Target, methylmalonyl-CoA epimerase: MLKKIDHIGIAVHSIDAARAFYEDALGLTCSRIEEIASQKVRTAFFTLGETHIELLEPTAPDSPIARFLEKRGEGIHHIAYQSDNLEDQLQQVQDNGCRLIHEKPITGAGGKQVAFLHPQSTYGVLTELCGNFFSEEK

Starting nanobody, numbered sequentially along the chain: QVQLAESGGGLVQPGGSLRLSCSASGGFDFGFYAGWYRQAPGKQRELVASIDSYGEPTTNYADSVKGRFTISRDNVEKRVYLEMNNLKPEDTAVYYCNADIFELGYWGQGTQVTVSS

A model of the two together, with the target as the first chain:
């Protein structure tokens, strides 16, 4: 069962420029900025309740985020929903005719399991499902 | 977790043809974004061809390969292909398969294509 929106990823050309809106106008606090060199992206994190906002800035033209920006401009890139049982959730979405891009979950950051729905099934919203987050419980 | 592997490279004479293939581990079917890039010695990696399935599928080609190269995808075989015809010496490069799952990008290790007499 879905329990919360884990995060919303937002594609931006510049984190530094966008921070004025999120920090000064919305009053949010940037908790960290990370660069993931293998994915050619910088990410700024803003926590709000049980959800966080992730600003995604490309660091190279062949970044997946750079490709998104060229096609769609700045805006919401994806929504990630947290499920308490990812296996059951994946079965339910497939039984309802949703296509997965990857047949089985992949291991994401912090060891959490993630799965991606094909955008044909989700009305153009890039939709990610993640399981319960266990940073060390294993 | 996802690993991409290219094949089909080699030595070919000018005017010849090659077909590159890319596969992925873990049941990945290239259903979102797949592309071919190339890098010649001392040059930056450049886009050759791509298929983007965000919404209606579209294909894109570098101007230098339009009409000569064709990208295709087989969701059953879970492969992406680059058919290269009328090859020229300037097509000599290492060719890389690339695939995205949303913000996650994956690259193969590359296959050499050499076009020489």
């Amino acid at each position: 069962m879905l329990k919360k929106i884990d995060h919303i990823g937002i594609a931006v050309h510049s984190i530094d420029a966008a921070r004025a809106f999120y920090e000064d106008a919305l009053g949010l606090t940037c908790s960290r900025i990370e660069e993931i060199a293998s994915q050619k992206v910088r990410t700024a994190f803003f926590t709000l309740g049980e959800t966080h906002i992730e600003l995604l800035e490309p660091t190279a033209p062949d970044s997946p985020i750079a490709r998104f920006l060229e096609k769609r401009g700045e805006g919401i890139h994806h929504i990630a929903y947290q499920s308490d049982n990812l296996e059951d959730q994946l079965q339910q979405v497939q039984d309802n005719g949703c296509r997965l891009i990857h047949e089985k979950p992949i291991t994401g950051a912090g060891g959490k399991q993630v799965a991606f729905l094909h955008p044909q099934s989700t009305y153009g919203v890039l939709t990610e499902l993640c399981g319960n987050f266990f940073s060390e419980e294993k | 977790q996802v690993q991409l592997a290219e094949s089909g490279g080699g030595l070919v004479q000018p005017g010849g043809s090659l077909r590159l293939s890319c596969s992925a581990s873990g049941g990945f079917d290239f259903g979102f974004y797949a592309g071919w890039y190339r890098q010649a010695p001392g040059k930056q990696r450049e886009l050759v061809a791509s298929i983007d399935s965000y919404g209606e599928p579209t294909t894109n080609y570098a101007d230098s390969v339009k009409g000569r190269f064709t990208i295709s995808r087989d969701n059953v075989e879970k492969r992406v292909y680059l058919e290269m015809n009328n090859l020229k010496p300037e097509d000599t490069a290492v060719y890389y398969c690339n695939a995205d799952i949303f913000e996650l990008g994956y690259w193969g290790q590359g296959t050499q294509v050499t076009v020489s007499s």

All structures and binding outcomes here are computed predictions, with no affinity measurements behind them.

## Design 1: Y33R

Y33R, in CDR1, ranks far lower than the starting nanobody, which serves as the first template. Binder Tyr33 lies against target Arg67 and hydrogen-bonds to it, whereas the arginine variant yields no reliable pose. A positive charge beside Arg67 probably replaces that pairing with repulsion.

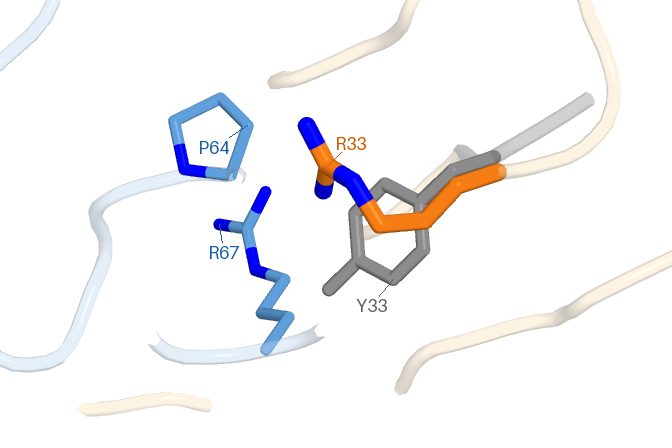
Y33R overlaid on the template's pose near target Pro64 and Arg67, with the old side chain gray, the new one orange and target residues blue. Only one of the repeated predictions is pictured each time, with dashes for its possible hydrogen bonds; some don't hold up in repeat predictions, and the text doesn't count them.

## Design 2: F102R

With F102R in CDR3, the nanobody is predicted to bind more weakly than the template. Binder Phe102 rests on target Ile101, Phe116, Leu126 and Thr127; with arginine, the complex cannot be placed with confidence. This largely nonpolar patch is likely a poor home for a long, charged side chain.

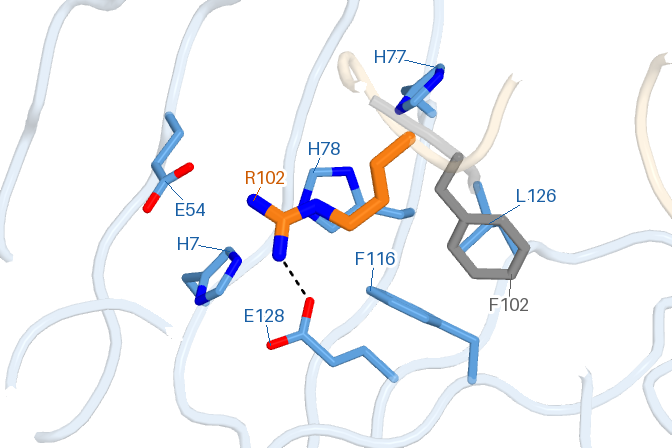
F102R with target His7, Glu54, His77, His78, Phe116, Leu126 and Glu128.

## Design 3: N98D

The CDR3 edit N98D is expected to reduce affinity sharply. Binder Asn98 hydrogen-bonds to target Arg67, and although aspartate might seem a natural partner for arginine, no dependable pose emerges. Binder Asp100 already forms a salt bridge with Arg67, so another acid nearby may be unwelcome, though the contacts do not settle this.

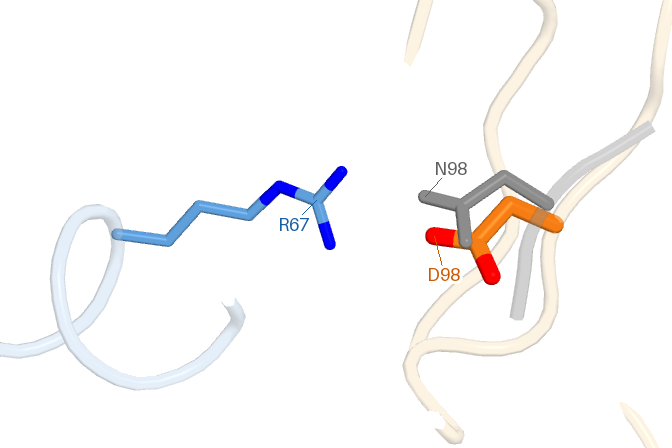
N98D superimposed on the template's pose beside target Arg67.

## Design 4: G31R

G31R, in CDR1, ranks well below the template. The backbone of binder Gly31 hydrogen-bonds to target His118, while the variant's placement is uncertain. Such a close approach may leave no room for arginine, which would also bring positive charge near target Arg99.

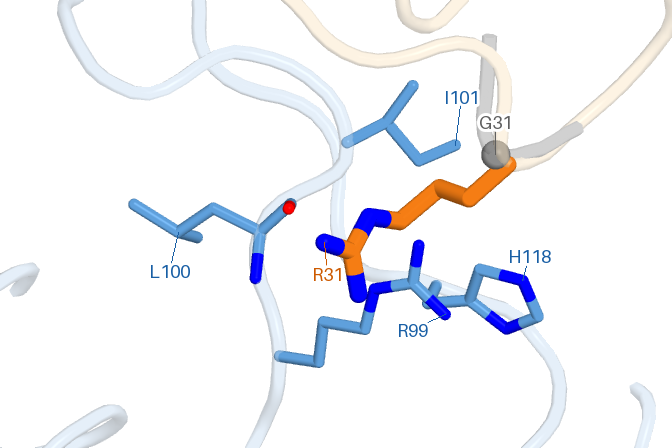
G31R laid over the template's pose, with target Arg99, Leu100, Ile101 and His118.

## Design 5: G27P

Much weaker binding is predicted for G27P. Binder Gly27, in CDR1, only grazes target Glu103, yet proline leaves the complex without a trustworthy pose. So faint a contact explains little; proline's ring may forbid a backbone shape the loop needs.

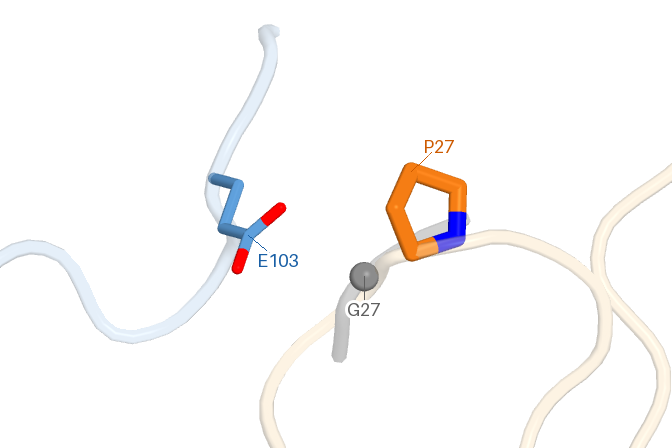
G27P overlaid on the template's pose near target Glu103.

## Design 6: G55L

G55L, in CDR2, is predicted to bind more tightly than the template. Binder Gly55 has no consistent partner, whereas leucine lies against target Arg72, presumably using the nonpolar stretch of that side chain. Nearby, binder Asp52 gains a salt bridge with target Arg67 and a backbone hydrogen bond to Lys71, and binder Tyr54 bonds to the backbone of target His77.

Binder Phe32 loses target Ile101 and binder Tyr37 loses its bond to Arg67, but binder Arg45 also moves away from the like charge of target Lys40. The benefit may come from both the added packing and this rearrangement. G55L becomes the template.

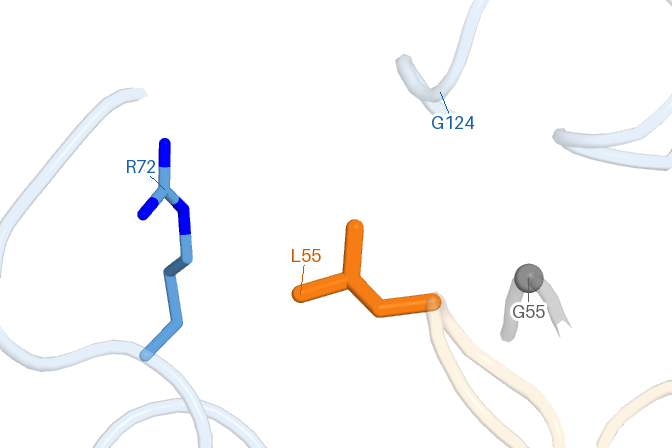
G55L with target Arg72 and Gly124.

## Design 7: F102G

Adding F102G in CDR3 gives a design that ranks higher than the template. In the G55L model, binder Phe102 sits against target Leu56, Ile65, His77 and His78, with a backbone hydrogen bond to Gln39. Glycine merely brushes target Ile101, Phe116 and Leu126.

CDR1 resettles too. Binder Gly31 gains a backbone bond to target Arg99, and binder Phe32 packs against target Ile101 and His118, while binder Asp29 gives up its contacts with Arg99 and Ile101. Since arginine at binder position 102 ranked lower in the starting background, removing bulk may be what lets the loops seat better. G55L+F102G is now the template.

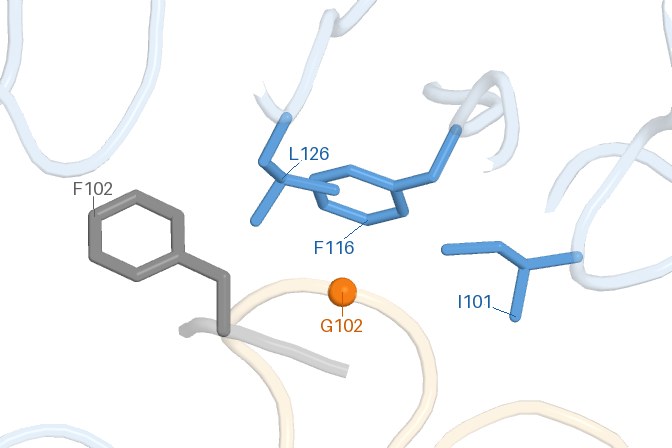
F102G with the previous binder laid onto the new pose, beside target Ile101, Phe116 and Leu126.

## Design 8: Y106L

A large drop in affinity is expected from Y106L in CDR3. Binder Tyr106 makes only glancing contact with target Ile106, and leucine has no lasting partner. Elsewhere, binder Gly31 and Ser53 lose their backbone bonds to target His118, despite new contacts from binder Gln1 and Gly26. The tyrosine may matter more for supporting the loops than for touching the target.

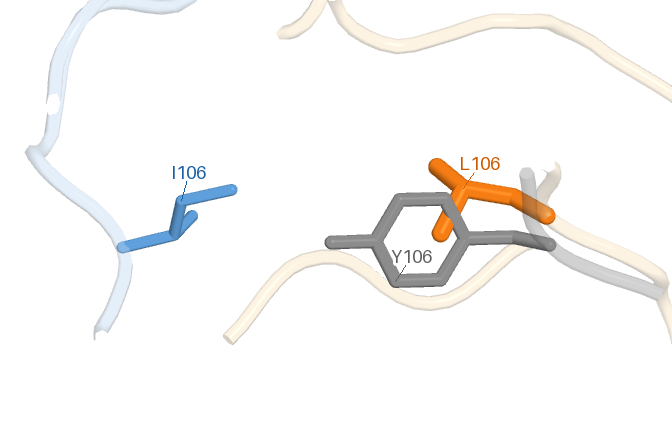
Y106L beside target Ile106.

## Design 9: F32L

F32L, in CDR1, ranks far below the template. Binder Phe32 spans target Ile101, His118, Pro119 and Leu126; leucine keeps the rest but no longer reaches Leu126. Binder Gly31 also loses its bond to target Arg99, and binder Tyr54 its bond to the backbone of target Gly124. The patch seems to need the breadth of the ring as well as its nonpolar character.

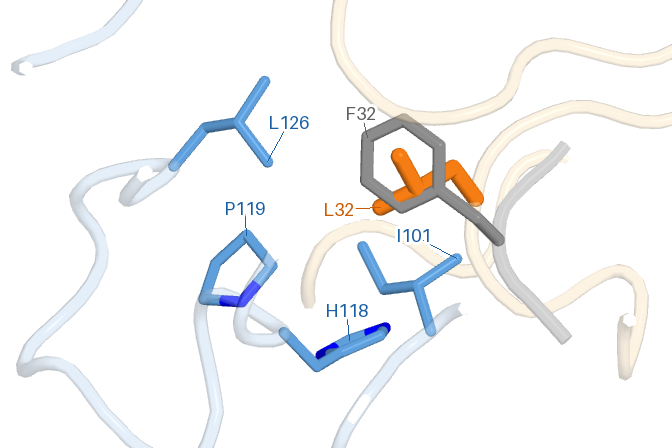
F32L with target Ile101, His118, Pro119 and Leu126.

## Design 10: S53Y

The nanobody is predicted to bind much more weakly with S53Y in CDR2. Tyrosine keeps the backbone hydrogen bond that binder Ser53 makes to target His118. However, binder Phe28 loses target His102, and the Gly31 and Tyr54 bonds to target Arg99 and Gly124 disappear. The larger side chain may unsettle both CDR1 and CDR2.

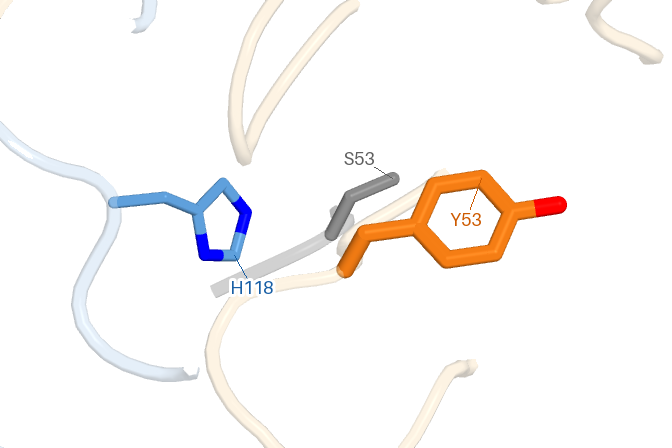
S53Y beside target His118.

## Design 11: S53G

S53G likewise ranks far lower than the template. Glycine could in principle keep the backbone bond from binder Ser53 to target His118, but no credible pose results. Excess bulk cannot be the whole problem at this position; serine may help hold CDR2 in shape.

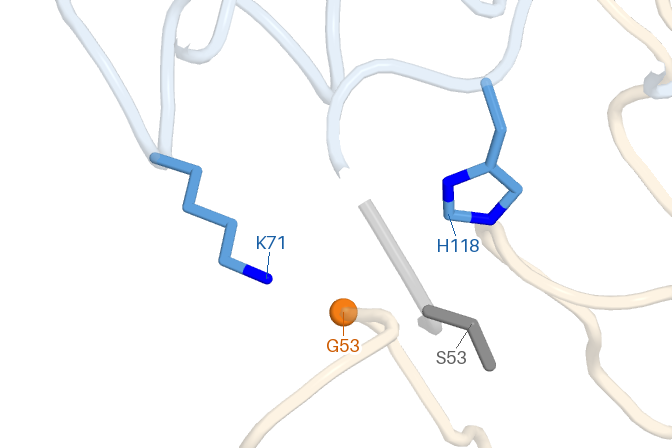
S53G with target Lys71 and His118.

## Design 12: F28Y

F28Y, in CDR1, is expected to reduce affinity greatly. Binder Phe28 lies on target Ile101 and His102, while tyrosine contacts His102 and Ile106 in a shifted pose. Binder Gly31 loses its bonds to target Arg99 and His118, and binder Phe32 leaves target Ile101. The added hydroxyl may not fit the original nonpolar seat, displacing the loop.

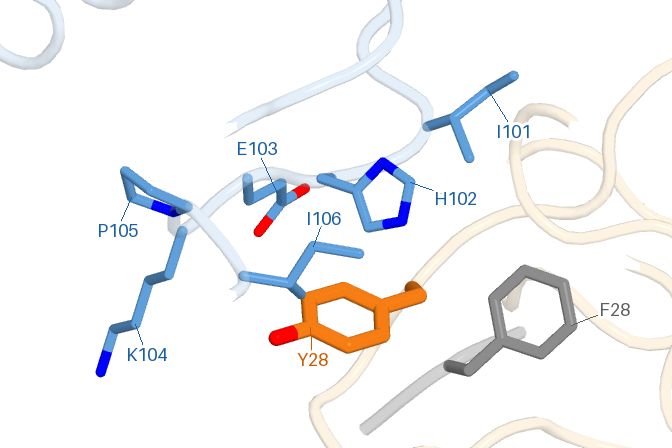
F28Y with target Ile101, His102, Glu103, Lys104, Pro105 and Ile106.

## Design 13: S53T

For S53T, predicted binding is far weaker than the template's. The backbone bond at binder position 53 switches from target His118 to Gln120, and binder Leu55 loses its hold on target Pro119 and Gln120. Threonine retains a hydroxyl, so its branched shape is the likelier cause of the disturbance.

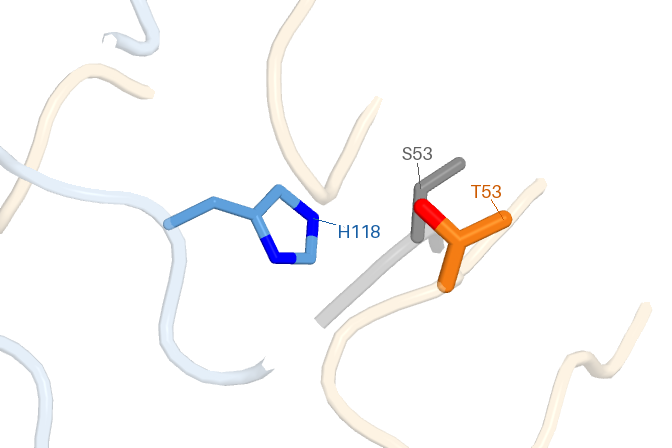
S53T near target His118.

## Design 14: E103I

E103I, in CDR3, ranks much lower than the template. Binder Glu103 hydrogen-bonds to target His78 and rests on Phe116, although it lies near the like charge of Glu128. Isoleucine removes that charge but gives up the His78 and Phe116 contacts, touching target Ile65 instead. Those interactions appear to be worth more than relief from the repulsion.

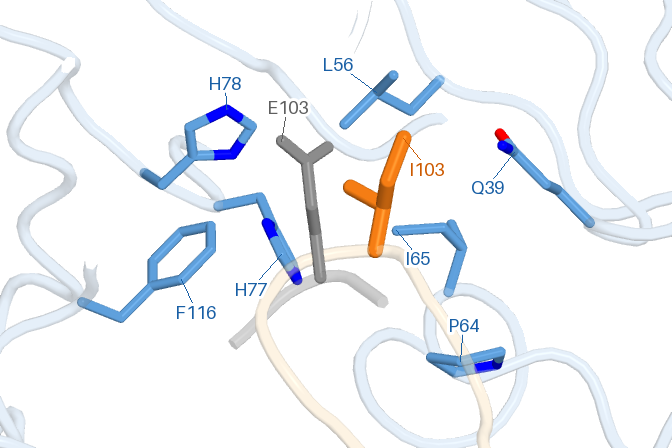
E103I with target Gln39, Leu56, Pro64, Ile65, His77, His78 and Phe116.

## Design 15: S53D

A steep loss of affinity is predicted for S53D. As with threonine, the backbone bond moves from target His118 to Gln120, and binder Gly31 loses His118 as well. Larger, smaller, branched and acidic replacements all rank far below serine, suggesting that its particular size and shape suit this loop.

The salt bridge between binder Asp29 and target Arg99 returns here, as in several other low-ranking designs, so regaining it is no sign of improvement.

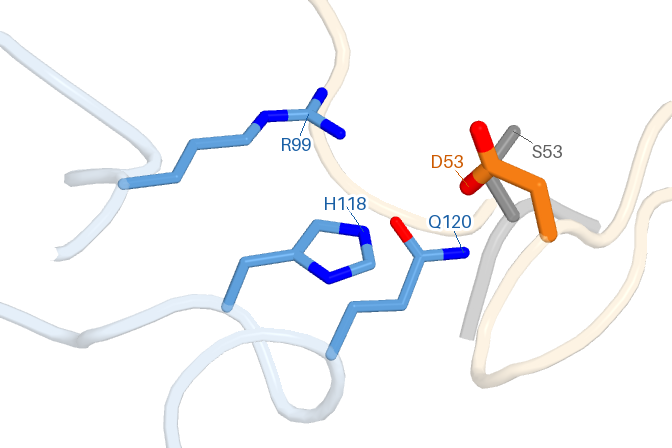
S53D with target Arg99, His118 and Gln120.

## Design 16: G26K

G26K, in CDR1, falls far below the template in rank. Binder Gly26 only skims target His102 and Lys104, and the lysine variant has no convincing pose. Repulsion from Lys104 or the loss of glycine's flexibility could be responsible.

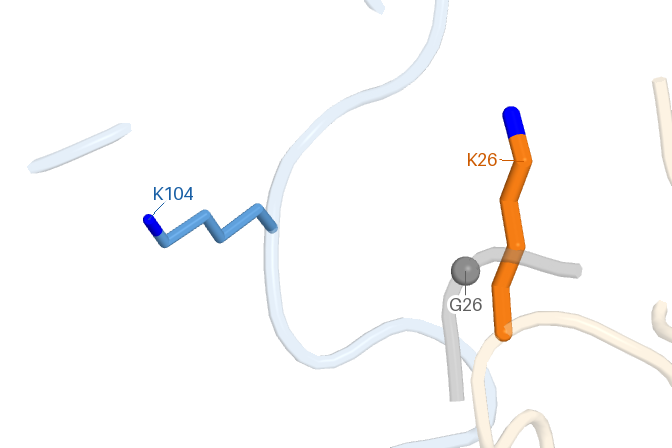
G26K beside target Lys104.

## Final design and target preferences

The best design is G55L+F102G, which ranks far higher than the starting nanobody and has a confidently predicted interface.

Final sequence: QVQLAESGGGLVQPGGSLRLSCSASGGFDFGFYAGWYRQAPGKQRELVASIDSYLEPTTNYADSVKGRFTISRDNVEKRVYLEMNNLKPEDTAVYYCNADIGELGYWGQGTQVTVSS

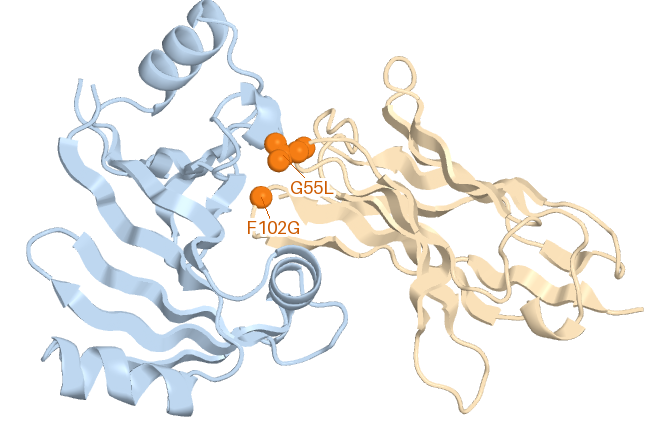
The whole final complex, with the target pale blue, the binder pale orange and the G55L and F102G positions as orange spheres.

The predictions favor phenylalanine at binder positions 28 and 32, covering target Ile101 and the surrounding His102, His118, Pro119 and Leu126. They favor binder Gly31 and Ser53, whose backbones bond to target His118. Target Arg67 is met by the neutral, hydrogen-bonding side chains of binder Tyr33, Tyr37 and Asn98 and by the acidic Asp100, while binder Asp52 pairs with target Lys71.

Leucine is preferred to glycine at binder position 55, where it lies on target Pro119 and Gln120 in the final model. Glycine is preferred at binder position 102, with Glu103 beside it bonding to target His78.

The predictions disfavor adding positive charge near target Arg67, Arg99 or Lys104, placing an acid at binder position 98, and replacing Ser53. They also argue for keeping binder Gly26, Gly27 and Tyr106, which hardly contact the target but may preserve the loop shapes on which the interface depends.